# Designing a nanobody against S-adenosylmethionine decarboxylase

A glutamate sits on a helix of bacterial S-adenosylmethionine decarboxylase proenzyme, close to a leucine and a valine. This mix of charged and greasy side chains is part of the surface our nanobody faces. Every structure and every effect on binding here is computed, not measured.

Target: MQTFGRHLLMEYQGCDREILDNPEQLEQLMRSAAEAAQATVVAAVFHSFTPCGTSGVLVLQESHLSIHTWPEVGYAAMDFYTCGECDPFAGHLVMCEGLRPEIHEIMDVDRGNIDRPHSLDITDHRIEGRRPRPFAAGGQR

Starting nanobody: EVQLVESGGGLVQAGGSLRLSCVASGITIDNDLMAWYRQPPGNERDWVATIGERVIIYADSVKGRFTVSRDNAKNTLYLQMNSLEPEDTATYYCWDIYNNIWGQGTLVTVSS

Numbering is sequential along each chain, with no antibody scheme. Mutations are always in the binder, and each trial is compared with the reference, the best design so far.

## Trial 1: V55I/Y98H

In the binder's CDR2, Val55 rests on target Leu93 and Glu97. Its CDR3 Tyr98 lies against target Arg100 and makes a backbone hydrogen bond with target Gln25. Is V55I/Y98H predicted to bind worse than the starting design?

Result: No, better, and it becomes the reference. His98 keeps the tyrosine's contacts, while Ile55 also reaches target Val94. The extra methyl group may fill a hydrophobic gap, but neither mutation can be credited alone.

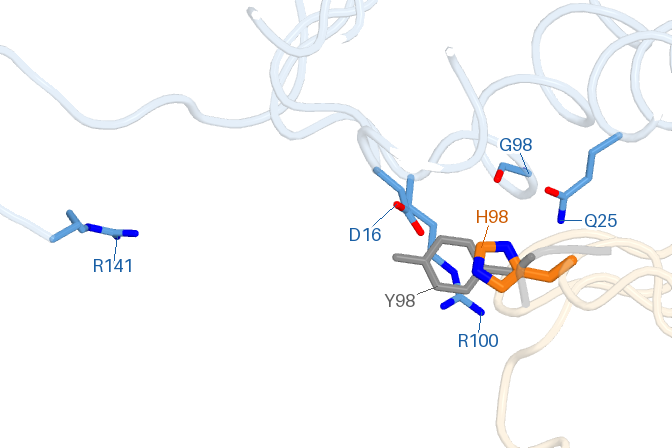
Y98H near target Gln25, Gly98 and Arg100, with the old side chain gray, the new one orange and target residues blue. Here and below, any dashes link polar atoms that lie close in one sampled model; a bond that most other predictions lack is treated as absent in the text.

## Trial 2: D32P

Binder Asp32, in CDR1, forms a salt bridge with target Arg100. If you tried D32P, what would you expect for binding?

Result: A predicted decline, so Asp32 stays. Proline makes no lasting contact with the target. The lost charge pair is the likely cost, though proline may also constrain the loop.

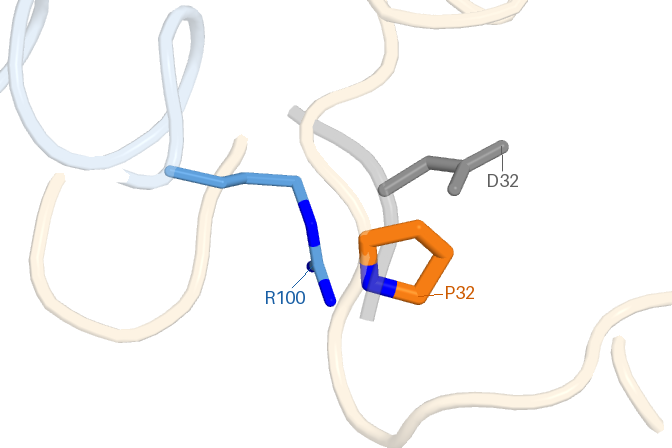
D32P beside target Arg100.

## Trial 3: W95I

Binder Trp95, in CDR3, leans on target Gln28. True or false: W95I is predicted to favor binding.

Result: False; binding looks unaffected, and the reference stands. Isoleucine still meets Gln28, so the large ring seems dispensable. Binder Tyr37 gains contact with target Glu35, and binder His98 with target Glu97 and Gly98, without net benefit.

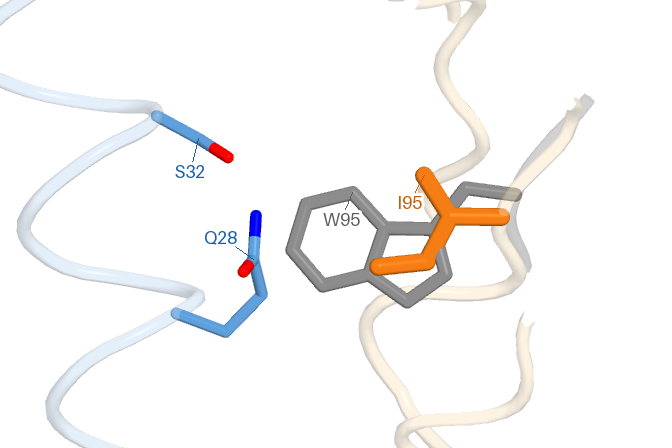
W95I with target Gln28 and Ser32.

## Trial 4: D32N/I55K

Binder Asp32 pairs with target Arg100, and binder Ile55 covers target Leu93, Val94 and Glu97. Could you say whether D32N/I55K is a favorable change?

Result: No, it is predicted to be strongly unfavorable and is dropped. No reliable binding geometry emerges. Asparagine cannot form the salt bridge, and lysine brings a charge to a largely hydrophobic patch; either or both could be responsible.

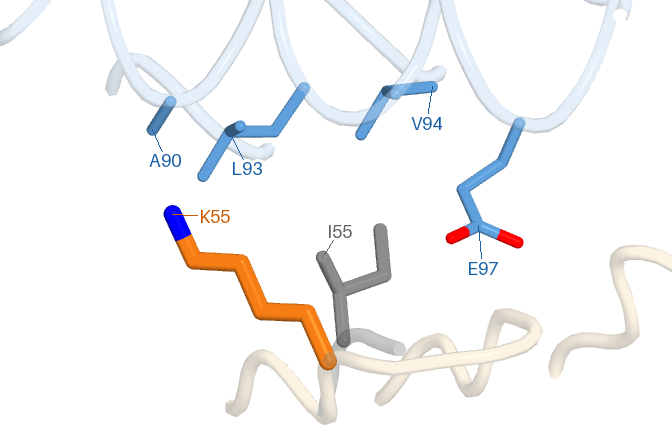
I55K laid onto the earlier design's pose, with target Ala90, Leu93, Val94 and Glu97.

## Trial 5: E53K

Binder Glu53, in CDR2, makes a backbone hydrogen bond with target Glu97, a residue of like charge. Is E53K predicted to bind worse than the reference?

Result: No, they are comparable, and we keep Glu53. The backbone bond persists, and binder His98 gains a hydrogen bond to the backbone of target Glu97. Lysine forms no salt bridge, which may explain why reversing the charge buys nothing.

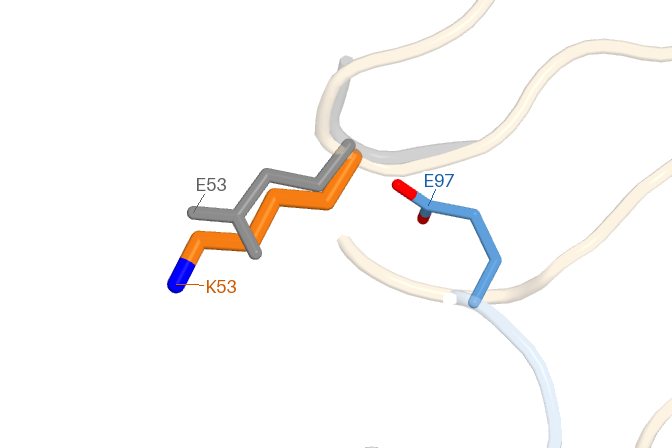
E53K beside target Glu97.

## Trial 6: N99A

Binder Asn99, in CDR3, only grazes target Gln25. What would you anticipate from N99A?

Result: Essentially no change in predicted binding, so the reference holds. Alanine has no steady partner, while binder His98 picks up contacts with target Glu97 and Gly98. The asparagine's side chain apparently contributes little.

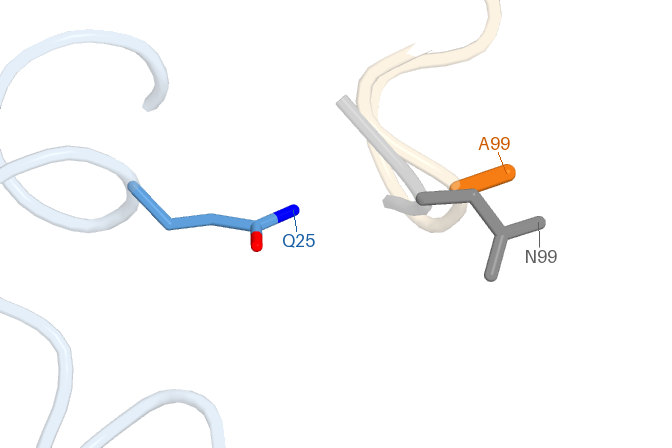
N99A near target Gln25.

## Trial 7: N100R

Binder Asn100, also in CDR3, just brushes target Gln28. True or false: N100R should strengthen binding.

Result: False; predicted binding is about the same, and Asn100 stays. Arginine lies against target Gln25, and binder Tyr37 and His98 gain contacts with target Glu35 and Glu97, respectively. Additional contacts need not add up to a better design.

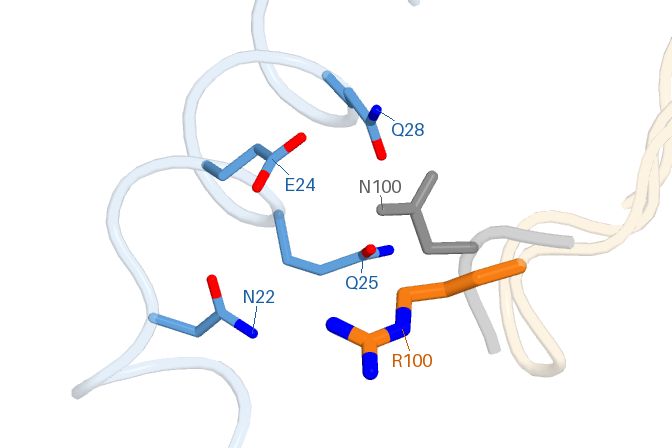
N100R with target Asn22, Glu24, Gln25 and Gln28.

## Trial 8: I55L

Return to binder Ile55, seated on target Leu93, Val94 and Glu97. Would you call I55L favorable?

Result: No, the prediction is unfavorable, and isoleucine stays. Leucine touches the same residues, so the contacts do not explain the decline. Perhaps isoleucine's branch, closer to the backbone, fits this helix more snugly.

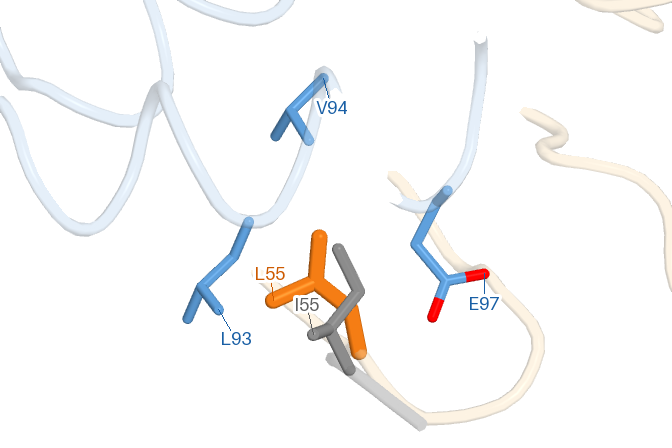
I55L against target Leu93, Val94 and Glu97.

## Trial 9: G52N/I97L

Binder Gly52, in CDR2, makes faint contact with target Glu97, and binder Ile97, in CDR3, rests on target Leu29. Is G52N/I97L predicted to bind worse than the reference?

Result: Yes, far worse, and it is discarded. The complex cannot be modelled with confidence. A side chain in place of glycine could crowd the interface or distort the loop, but this trial cannot separate the two mutations.

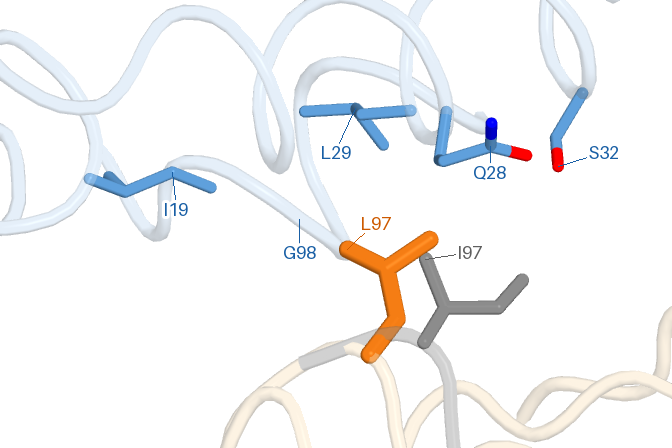
I97L with target Ile19, Gln28, Leu29, Ser32 and Gly98.

## Trial 10: E53Y

Binder Glu53 meets target Glu97 through a backbone hydrogen bond. If you tried E53Y, what outcome would you expect?

Result: A decline in predicted binding, so Glu53 remains. The bond survives, leaving no clear explanation in the contacts. Since lysine was tolerated, this position may suit a flexible, polar side chain better than a rigid ring.

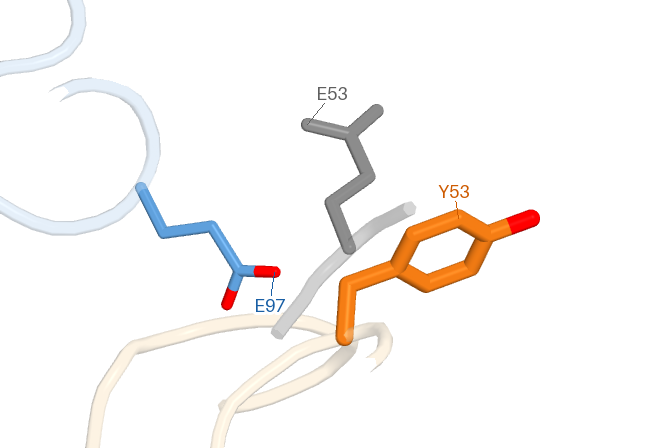
E53Y beside target Glu97.

## Trial 11: L33Y

Binder Leu33, in CDR1, presses against target Glu97. True or false: L33Y is expected to favor binding.

Result: False; it is predicted to disfavor binding strongly, and we keep leucine. The variant finds no convincing placement on the target. Tyrosine is plausibly too bulky for the space beside the helix.

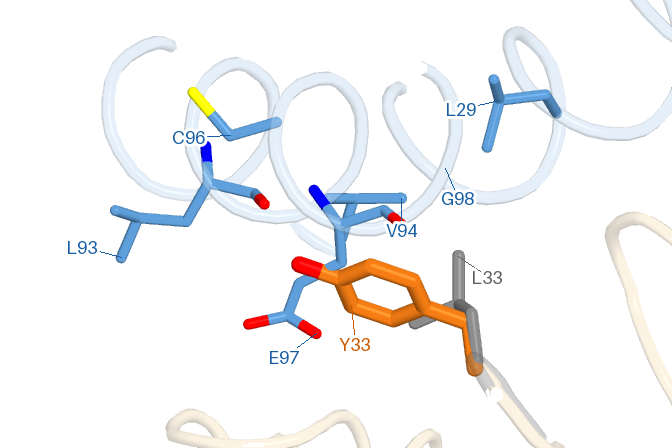
L33Y laid onto the earlier design's pose, with target Leu29, Val94, Glu97 and Gly98.

## Trial 12: I57Y

Binder Ile57, in CDR2, touches target Ala36. Could you say whether I57Y is a favorable change?

Result: Yes, it is predicted to be highly favorable and becomes the reference. Tyr57 spans target Ala36, Ala90 and Val94. Small alanines probably leave a shallow hydrophobic surface that a broad ring covers well. Binder Asp60 also gains a hydrogen bond to target Gln38, and binder His98 engages target Glu97 and Gly98.

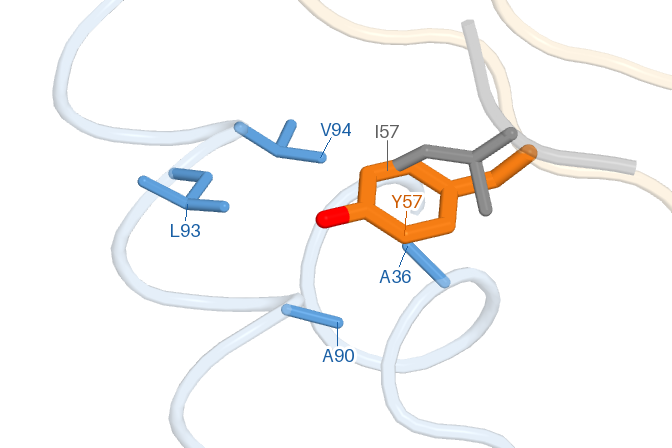
I57Y with target Ala36, Ala90, Leu93 and Val94.

## Trial 13: I97L

Binder Ile97 lies on target Leu29 and makes a backbone hydrogen bond with target Gln25. Is I97L, by itself, predicted to bind worse than the reference?

Result: No, better, and it is carried forward. Leu97 keeps those contacts and reaches target Gly98, although binder His98 loses its packing there and its backbone bond to target Gln25. Leucine's more distant branch may fit the room beside the glycine. This casts suspicion on G52N in trial 9, though that design lacked binder Tyr57.

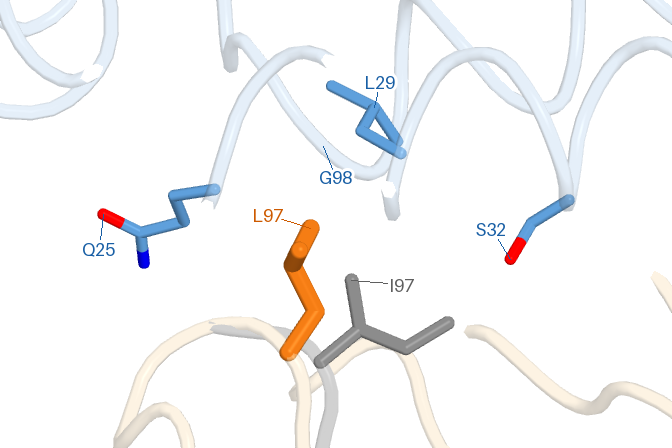
I97L with target Gln25, Leu29, Ser32 and Gly98.

## Trial 14: N31W/W95S

Binder Asn31, in CDR1, makes a backbone hydrogen bond with target Arg100, and binder Trp95 leans on target Gln28. What would you anticipate from N31W/W95S?

Result: A predicted decline, so neither mutation is kept. Ser95 has no stable contact. Binder Trp31 lies against target Arg133, binder Glu53 forms a salt bridge with that arginine, and binder Arg54 touches target Arg131. Meanwhile, binder Leu33 leaves target Glu97, and binder Leu97 leaves target Leu29 and Gly98. The pair seems to trade central packing for less useful peripheral contacts.

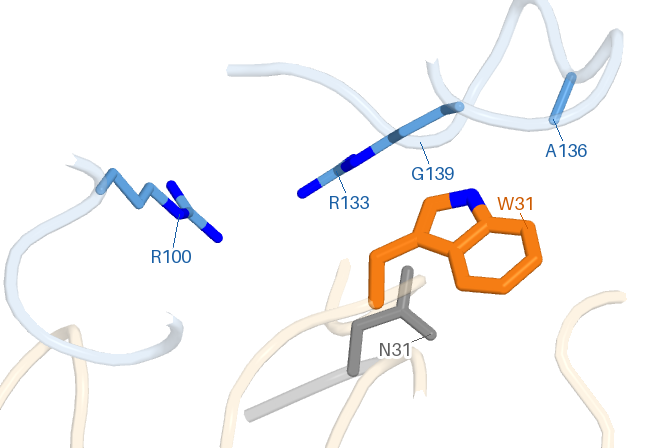
N31W with target Arg100, Arg133, Ala136 and Gly139.

## Trial 15: L33V

Consider again binder Leu33, against target Glu97. True or false: L33V should favor binding.

Result: False; predicted binding is far worse, and the reference is unchanged. Valine still touches Glu97, so the contacts alone do not account for the drop. Its shorter side chain may leave a cavity.

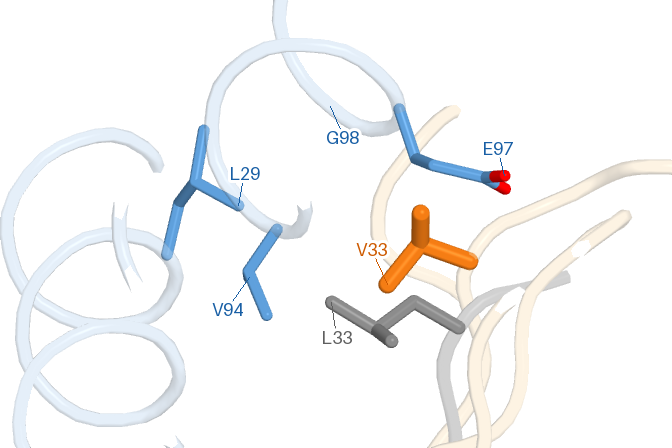
L33V with target Leu29, Val94, Glu97 and Gly98.

## Trial 16: L33M

Binder Leu33 still has target Glu97 as its partner. Would you judge L33M favorable?

Result: No, it is predicted to be unfavorable, and leucine stays. Methionine reaches target Leu29 and Val94 as well as Glu97, but its flexibility may cost more than the reach earns. With tyrosine and valine faring far worse, the position appears to select for leucine's size and shape.

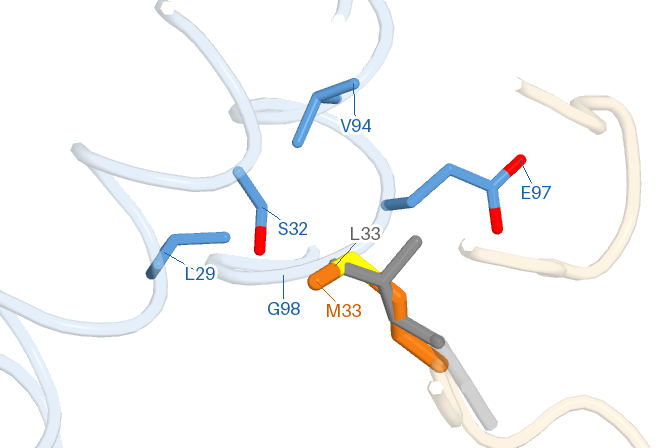
L33M with target Leu29, Ser32, Val94, Glu97 and Gly98.

## What this target wants

The best design comes from trial 13 and carries V55I/I57Y/I97L/Y98H. Its interface is modelled with confidence, and it is predicted to bind far better than the start.

Final nanobody: EVQLVESGGGLVQAGGSLRLSCVASGITIDNDLMAWYRQPPGNERDWVATIGERIIYYADSVKGRFTVSRDNAKNTLYLQMNSLEPEDTATYYCWDLHNNIWGQGTLVTVSS

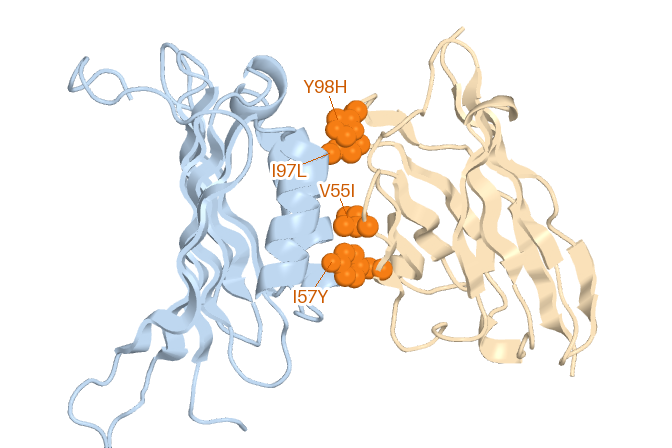
The whole final complex, with the target pale blue, the binder pale orange and side chains that differ from the start as orange spheres.

The predictions favor closely fitted hydrophobic side chains against the target's helices. Binder position 57 gains most, with a tyrosine across target Ala36, Ala90 and Val94. Binder position 55 prefers isoleucine on target Leu93 and Val94, position 97 leucine on target Leu29 and Gly98, and position 33 leucine against target Glu97.

Around this core, the predictions favor keeping binder Asp32 paired with target Arg100, which binder His98 also contacts in the final model. Binder Glu53 and Arg54 hold target Glu97 through backbone hydrogen bonds. Binder positions 53, 95, 99 and 100 each tolerate a substitution, but without gain.

In the binder, avoid proline at 32, tyrosine at 53, leucine at 55, and tyrosine, valine or methionine at 33. Treat lysine at 55 and a side chain at 52 as suspect, although neither was tested alone. Above all, the predictions favor a good fit in the core over a greater number of contacts.